# Designing a minibinder against a Duganella surface-adhesin protein E-like domain

The target is a surface-adhesin protein E-like domain-containing protein from Duganella.

Target sequence: MKIPFIFAGLLLVSVNAAADWTKLTTHPGQVEYVDFSTVRTDGALKQIWQLQDFETEKCIGAACYRSIKSLHQYDCKHETSRIKYVVFYAEAMGQGRDLKTLNERELGSDGEFAPVVPGTQGYYEFQGICGTEQKKK

Starting binder sequence: MESVVDDFERVADELKENRLGPTGETVSAVRFLAQLHLKRLEAANAEGDSPELREEIERFRAILRRLEQ

The two are predicted to dock like this:
């Protein structure tokens, strides 16, 4: 007499922790997000990840992307900011294969530290991220 | 429609529940960006008062009060 031994296959679903994207601005054809959980200090700089999510694919040659993540850095002492990285993704909301990464040397003026202009969204981000340093009289 | 204020309410809840790593920088970033949106909504409502704008304004004001506690 055989007792059938049925292996119930253990289905391991890898669930990566999703980024916590917070909507900032809606434009025709794209939405901008920020991930507040990514606020970090890197030496003298503070930084945060942002995301642009496009309604339609955009293509550079044969590589087509639906979203871009960018790492924004703030120099709280000099009141300047730059983009350190831009990462292109095949799918919406920073999902799928990362197609290309550009660093600050590849981003032209966006990769160079420049003054944060008062009254802009970048200025509010700067004030928020650098706010603890601005509490000093 | 999906809204910026819905997301900021969720973030404020997550800060209260300590799910976002409630550093001073994180709380301050949320507060100042919420202030930006409140300022934009107040300007829009001054140009054309509406119940929808007043509701959104009050929701952002409530968020800011929570973040100042």
């Amino acid at each position: 007499m055989k007792i059938p031994f049925i292996f119930a296959g253990l289905l391991l679903v890898s669930v990566n922790a999703a980024a916590d994207w917070t909507k900032l601005t809606t434009h025709p054809g794209q939405v901008e997000y920020v991930d507040f959980s990514t606020v970090r200090t890197d030496g003298a700089l503070k930084q945060i990840w942002q995301l642009q999510d496009f309604e339609t694919e955009k293509c550079i040659g044969a590589a087509c992307y639906r979203s871009i993540k960018s790492l924004h850095q703030y120099d709280c002492k000099h009141e300047t900011s730059r983009i350190k990285y831009v990462v292109f993704y095949a799918e919406a909301m920073g999902q799928g294969r990362d197609l290309k990464t550009l660093n600050e040397r590849e981003l032209g003026s966006d990769g160079e530290f420049a003054p944060v202009v008062p009254g802009t969204q970048g200025y509010y981000e700067f004030q928020g991220i650098c706010g603890t340093e601005q509490k000093k009289k | 429609m999906e809204s910026v204020v819905d997301d900021f309410e969720r973030v404020a809840d997550e800060l209260k529940e300590n799910r976002l790593g409630p550093t001073g920088e994180t709380v301050s970033a949320v507060r100042f960006l919420a202030q930006l949106h409140l300022k934009r909504l107040e300007a829009a409502n001054a140009e054309g008062d509406s119940p929808e704008l007043r509701e959104e304004i009050e929701r952002f004001r409530a968020i800011l009060r929570r973040l100042e506690q």

Every structure and outcome here comes from computational prediction, and no affinity has been measured.

## 1. Phe32Asn

What happens when Phe32Asn puts a small polar side chain in place of an aromatic ring in the binder's second helix?

Result: Computed binding goes up. Phe32 lies against the target's Gln127 and Gly128, whereas Asn32 touches Gly128 and hydrogen-bonds to its backbone. Glycine leaves the main chain exposed, which may suit an amide better than a ring. The binder's Leu33 and Leu36 also gain packing, although its Ser28 loses a hydrogen bond to Gly128 and its Glu25 loses a salt bridge to the target's Lys46. This mutant becomes the current lead, the design that new mutants are built on and compared with.

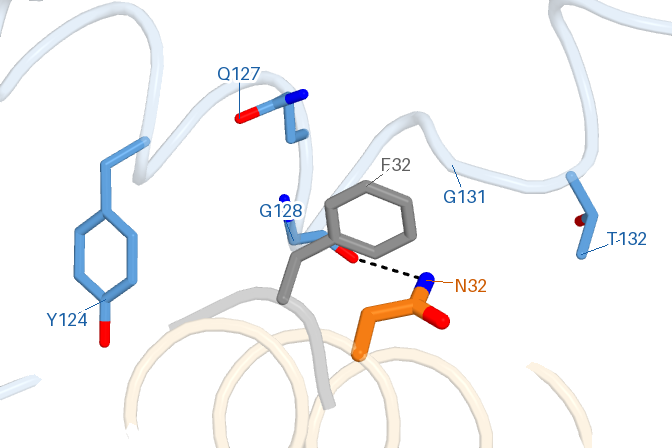
Phe32Asn near the target's Gln127 and Gly128, with the old side chain in gray, the new one in orange and target residues in blue. These views use one predicted model apiece and draw its polar contacts as dashes; only those that persist from model to model count as bonds in the text.

## 2. Arg10Trp + Leu36Lys

How does the binder respond to Arg10Trp + Leu36Lys, which removes a charge from the first helix and adds one to the second?

Result: Predicted affinity decreases sharply. In the current lead, Arg10 hydrogen-bonds to the backbone of the target's Ala19 and Trp21, and Leu36 rests on the target's Tyr124 and Gln127. The mutant cannot be placed reliably, so its contacts are unknown. Tryptophan may be unable to replace arginine's hydrogen bonds, or lysine may fit poorly at a packing position. Both substitutions are dropped.

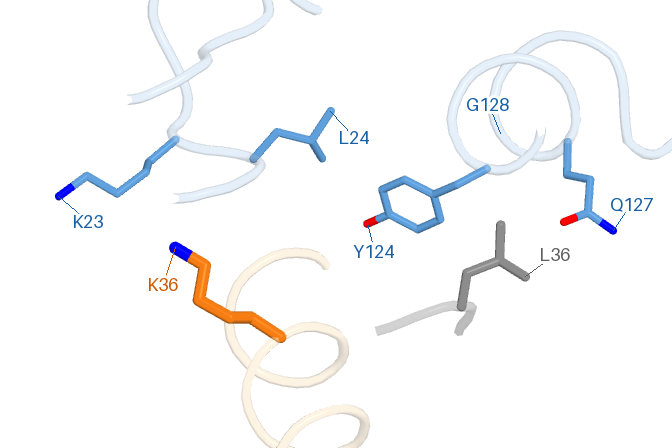
Leu36Lys near the target's Tyr124 and Gln127, with the mutant laid onto the earlier design's pose.

## 3. Glu25Met + Val30Phe

What does extra hydrophobic surface in the second helix do, in the form of Glu25Met + Val30Phe?

Result: Computed binding stays about level. Glu25 hydrogen-bonds to the target's Thr41, while Met25 instead lies along the target's Val39, Arg40, Lys46 and Ile129. Position 30 meets the target's Phe36 as either valine or phenylalanine. Elsewhere contacts come and go, with the binder's Phe8 losing touch with Phe36, so gains and losses may cancel. The current lead stands.

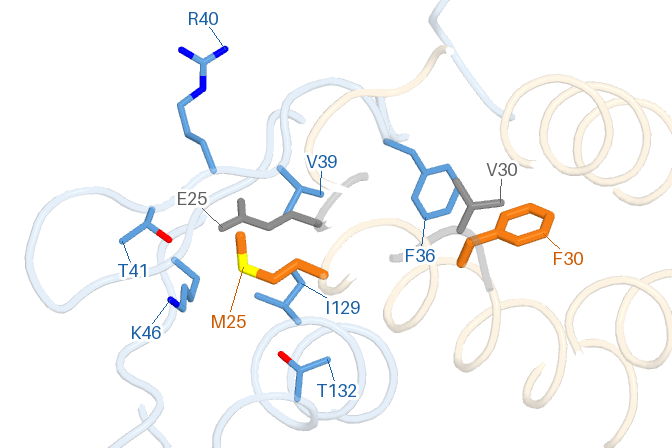
Glu25Met + Val30Phe with the target's Phe36, Val39, Arg40, Thr41, Lys46 and Ile129.

## 4. Ser3Gln + Val30Phe

And if the same ring is paired with a longer polar residue near the N-terminus, as Ser3Gln + Val30Phe?

Result: Predicted affinity is essentially unchanged. Gln3, like Ser3, only grazes the target's Lys23. Phe30 keeps valine's contact with the target's Phe36, but the binder's Val11 loses its own. In both mutants with Phe30, another binder residue gives up Phe36, which suggests that the ring competes for an already covered surface. Neither substitution is kept.

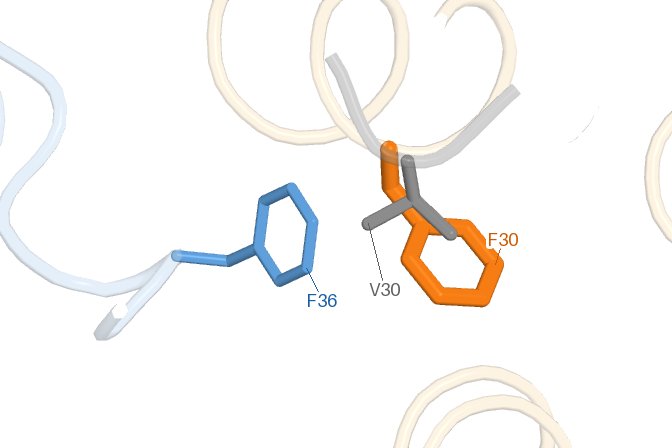
Val30Phe beside the target's Phe36.

## 5. Asp7Tyr + Leu33Ile

What follows from Asp7Tyr + Leu33Ile, an aromatic ring in the first helix and a β-branched side chain in the second?

Result: The mutant is expected to be a much weaker binder. Asp7 sits against the target's Thr22 and Lys23 and hydrogen-bonds to the Lys23 backbone, while Leu33 reaches the target's Leu24, Phe36, Tyr124 and Gly128. The mutant docks differently. Tyr7 now contacts Leu24, Phe36, Tyr124 and Glu125, and Ile33 merely brushes Gly128.

Tyrosine thus occupies much of leucine's former site, but whether it causes the shift or follows it is unclear. The pair is discarded.

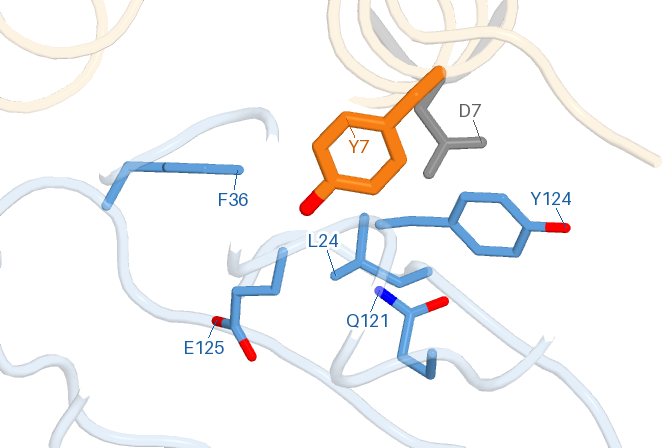
Asp7Tyr near the target's Leu24, Phe36, Tyr124 and Glu125, with the old binder laid onto the new pose.

## 6. His37Val

What is the effect of His37Val, which makes a polar position in the second helix small and hydrophobic?

Result: Computed binding goes down. His37 hydrogen-bonds to the backbone of the target's Leu24 and to its Tyr124, and also leans on that tyrosine. Val37 makes only glancing contact with Leu24, and the binder's Leu33 loses both target residues too. Valine's side chain cannot hydrogen-bond, and this probably loosens the surrounding packing. His37 stays.

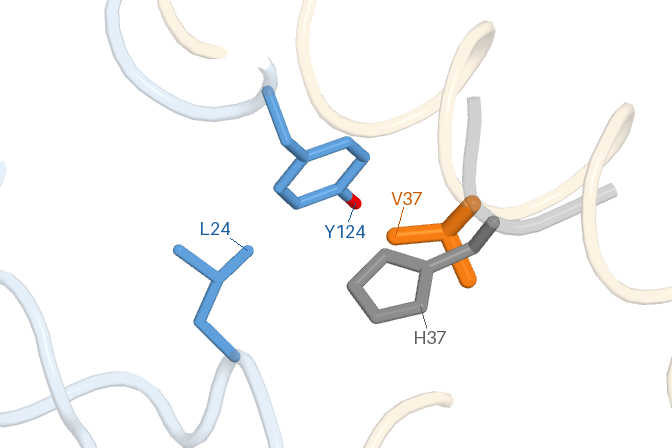
His37Val with the target's Leu24 and Tyr124.

## 7. Glu14Lys

Does reversing a charge in the first helix, with Glu14Lys, make a difference?

Result: Predicted affinity hardly moves. Glu14 only skims the target's Ala19, whereas Lys14 contacts the target's Asp20 and forms a salt bridge with it. The charges match, but at the interface rim such a pair may gain little over contact with water. The substitution is not carried forward.

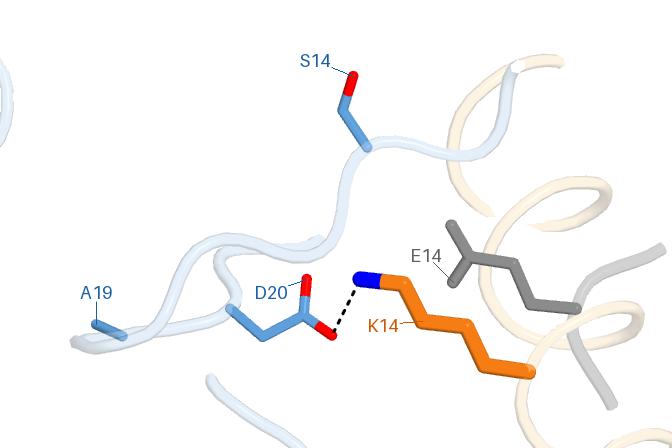
Glu14Lys near the target's Ala19 and Asp20.

## 8. Leu33Phe

How does the interface take Leu33Phe, a larger hydrophobic residue in the second helix?

Result: This mutant is expected to be a stronger binder. Phe33 keeps leucine's contacts with the target's Leu24, Phe36, Tyr124 and Gly128, and extends to its Glu125 and Ile129. The ring appears to fill more of the space between the target's Leu24 strand and the helices bearing Phe36 and Tyr124, burying more nonpolar surface. The current lead now carries Phe32Asn + Leu33Phe.

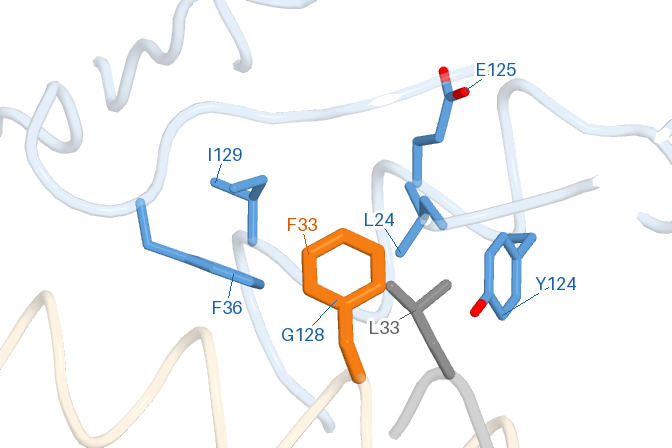
Leu33Phe among the target's Leu24, Phe36, Tyr124, Glu125, Gly128 and Ile129.

## 9. Glu14Arg

What does arginine's broader charged group do in the first helix, with Glu14Arg?

Result: There is no appreciable change in computed binding. Arg14 replaces glutamate's faint contact with the target's Ala19 by packing and a salt bridge with the target's Asp20. Lysine does the same with the same outcome, so this charge pair seems to count for little. Glu14 remains.

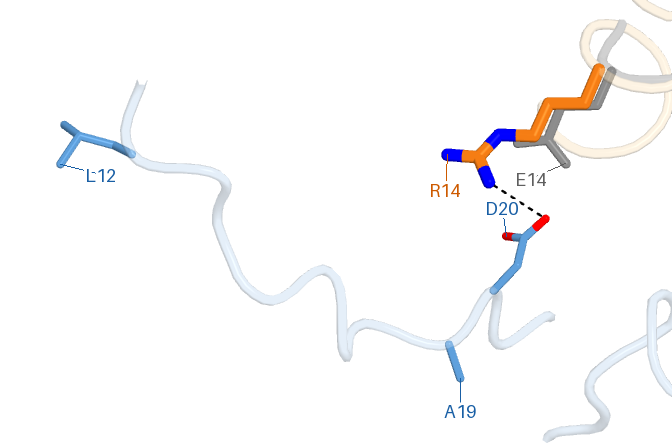
Glu14Arg near the target's Ala19 and Asp20.

## 10. Met1Leu

What about Met1Leu, a hydrophobic exchange at the binder's N-terminus?

Result: The mutant is expected to bind about as well as the current lead. Met1 scarcely reaches the target's Lys23, and Leu1 has no consistent partner, so there is probably little to lose. The substitution is left out.

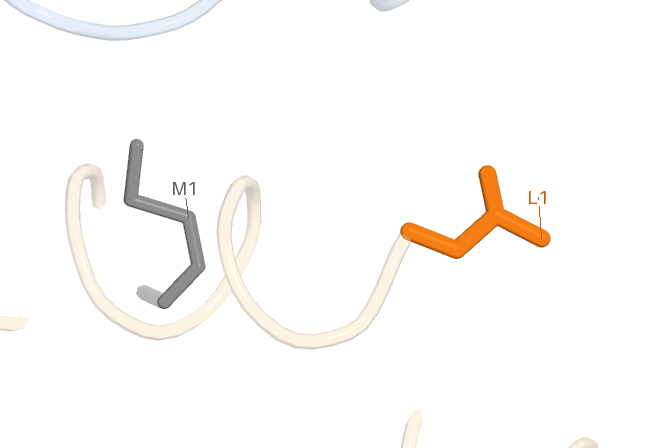
Met1Leu, with the old binder laid onto the new pose and no target residue close enough to draw.

## 11. Arg19Lys

Does Arg19Lys, in the loop between the binder's first two helices, alter the prediction?

Result: Predicted affinity holds steady. Neither side chain makes lasting contact with the target, and the positive charge is preserved, so the interface presumably sees no difference. Arg19 is retained.

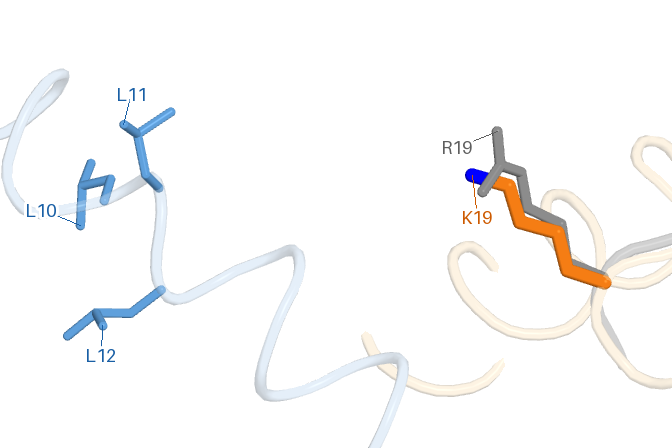
Arg19Lys with the target's Leu10, Leu11 and Leu12.

## 12. Phe8Asp

What happens when Phe8Asp trades a ring in the first helix for a short acidic side chain?

Result: Computed binding goes down steeply. Phe8 nestles against the target's Thr22, Leu24 and Phe36, and with Asp8 no dependable binding arrangement emerges. The likely reason is that aspartate both removes hydrophobic packing and brings a charge to a largely nonpolar patch, where shedding water is costly. Phe8 is kept.

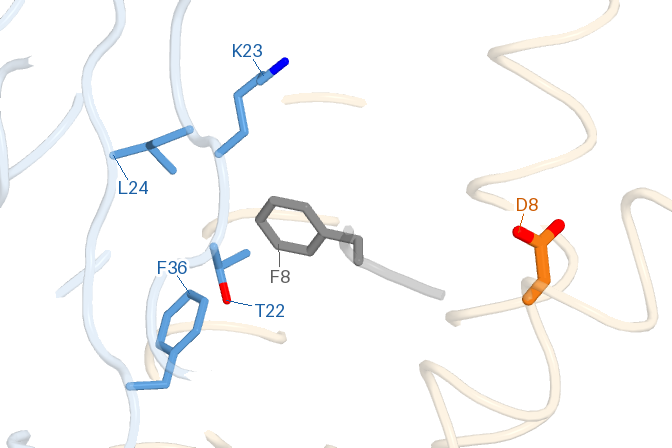
Phe8Asp near the target's Thr22, Leu24 and Phe36, with the mutant laid onto the earlier design's pose.

## 13. Glu25Asp

What comes of shortening an acidic side chain in the second helix with Glu25Asp?

Result: Predicted affinity is about the same. Glu25 hydrogen-bonds to both the side chain and the backbone of the target's Thr41. Asp25 keeps the side-chain bond and swaps the other for a salt bridge with the target's Lys46, apparently an even trade. The current lead keeps Glu25.

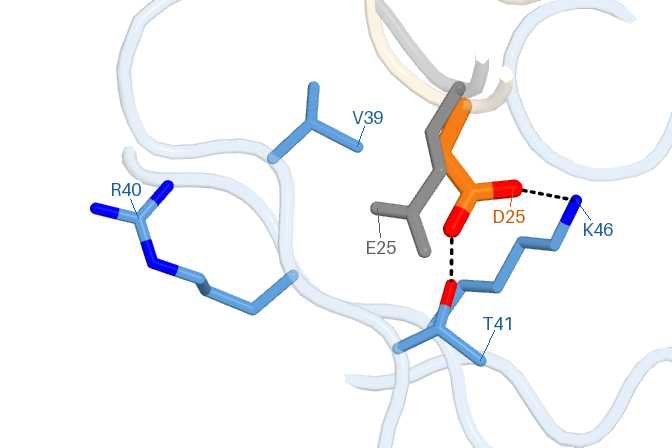
Glu25Asp with the target's Thr41 and Lys46.

## 14. Pro22Ser + Leu36Val

How does the binder fare with Pro22Ser + Leu36Val, a more flexible loop residue together with a smaller side chain in the second helix?

Result: Computed binding shows no real shift. Position 22 has no regular target contact before or after. Val36 still packs against the target's Tyr124 and Gln127, as leucine does, and the binder's Asn32 picks up the target's Gly131. A smaller hydrophobic residue seems sufficient at position 36, at least in this pairing. Neither substitution is adopted.

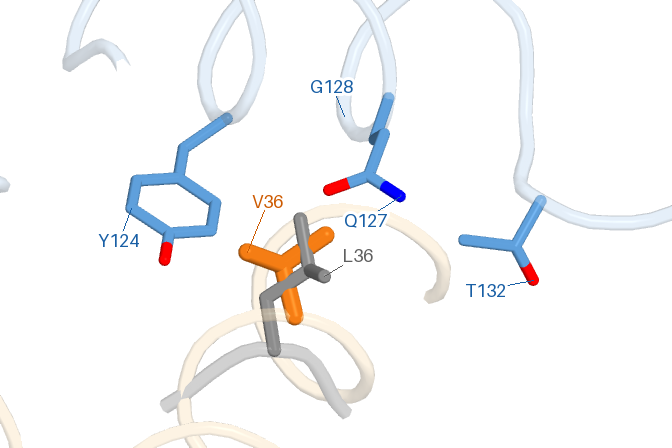
Leu36Val beside the target's Tyr124 and Gln127.

## 15. Glu2Met

What does Glu2Met do by removing a charge from the binder's N-terminal loop?

Result: The mutant is expected to be neither stronger nor weaker as a binder. The main chain of Glu2 hydrogen-bonds to the target's Lys23, which Met2 touches only lightly. That bond appears dispensable, perhaps because chain ends tend to be mobile. The current lead is unchanged.

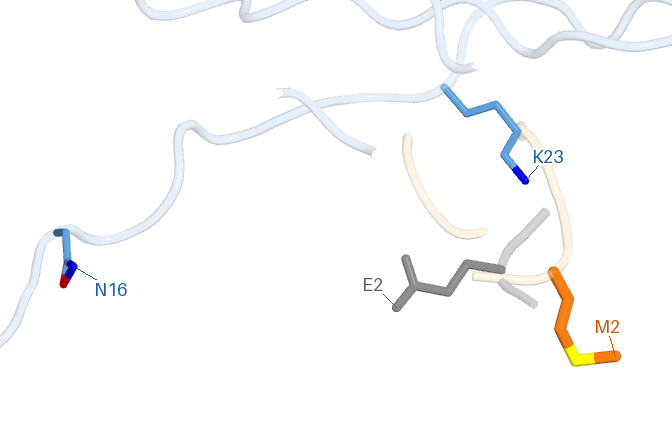
Glu2Met near the target's Lys23.

## 16. His37Asn

How does an amide compare with histidine in the second helix, in His37Asn?

Result: Predicted affinity remains much as it was. Asn37 loses histidine's hydrogen bond to the backbone of the target's Leu24 but preserves the one to the target's Tyr124. Valine, tested on an earlier lead, loses both and lowers computed binding, so a polar link to Tyr124 may be the more useful feature. His37 stays in place.

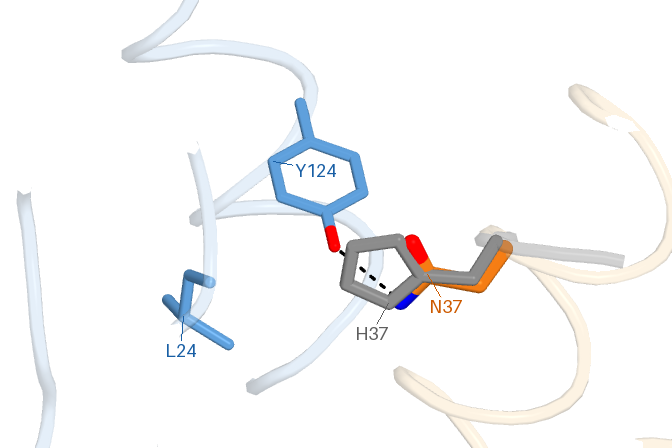
His37Asn with the target's Leu24 and Tyr124.

## 17. Val4Ile + Thr26Ile

What is the effect of Val4Ile + Thr26Ile, which places an isoleucine in each of the first two helices?

Result: Computed binding goes up. Val4 contacts the target's Lys23, and Ile4 reaches its Leu24 as well. Thr26 contacts the target's Phe36, and Ile26 adds its Ser37. The binder's His37 also loses its bond to the Leu24 backbone and gains one from its own backbone to the target's Tyr124.

Both substitutions keep β-branching while adding nonpolar surface, which plausibly extends the packing, but their separate contributions are unknown. This mutant becomes the current lead.

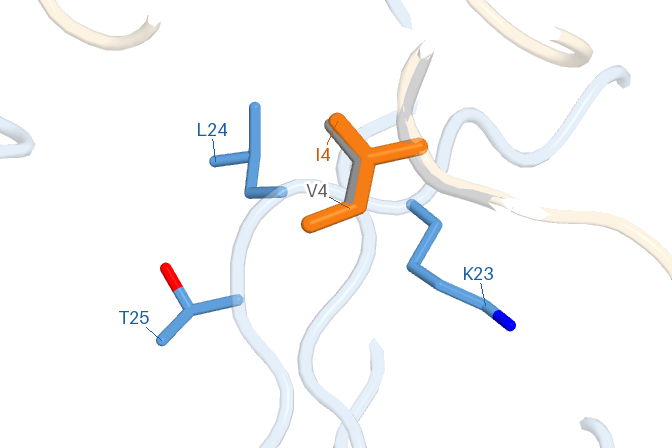
Val4Ile beside the target's Lys23 and Leu24.

## What the predictions favor against this target

The best design carries Val4Ile + Thr26Ile + Phe32Asn + Leu33Phe. It has a confidently modelled interface and is expected to be a much stronger binder than the starting design.

Final binder sequence: MESIVDDFERVADELKENRLGPTGEIVSAVRNFAQLHLKRLEAANAEGDSPELREEIERFRAILRRLEQ

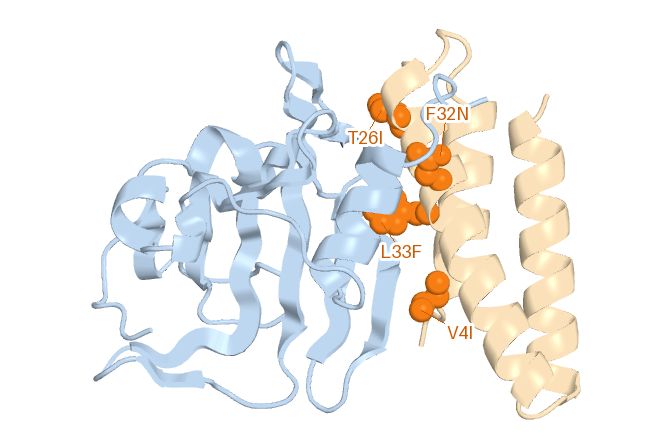
The whole final complex, with the target in pale blue, the binder in pale orange and side chains that differ from the start as orange spheres.

The predictions favor hydrophobic coverage of the target's Leu24 and Phe36. The binder's Phe8 and Phe33 each touch both, and Phe33 continues onto the target helix running through Tyr124 and Ile129. Around them, the binder's Ile4, Val11, Ile26, Ala29 and Val30 extend the packing, and leucine or valine at position 36 covers the target's Tyr124.

Polar side chains are favored where they have a hydrogen-bond partner: asparagine at binder position 32 for the backbone of the target's Gly128, and histidine or asparagine at 37 near the target's Tyr124. The binder's Asp7 and Arg10 bond to the target backbone at Lys23 and Trp21 and look worth keeping, although each is replaced only in a double mutant.

The modelled outcomes argue against an acidic residue at binder position 8, valine at 37, and the pairs Arg10Trp + Leu36Lys and Asp7Tyr + Leu33Ile. They show little return from a larger residue at 30, from new salt bridges to the target's Asp20 or Lys46, or from the tested substitutions in the binder's N-terminal and connecting loops.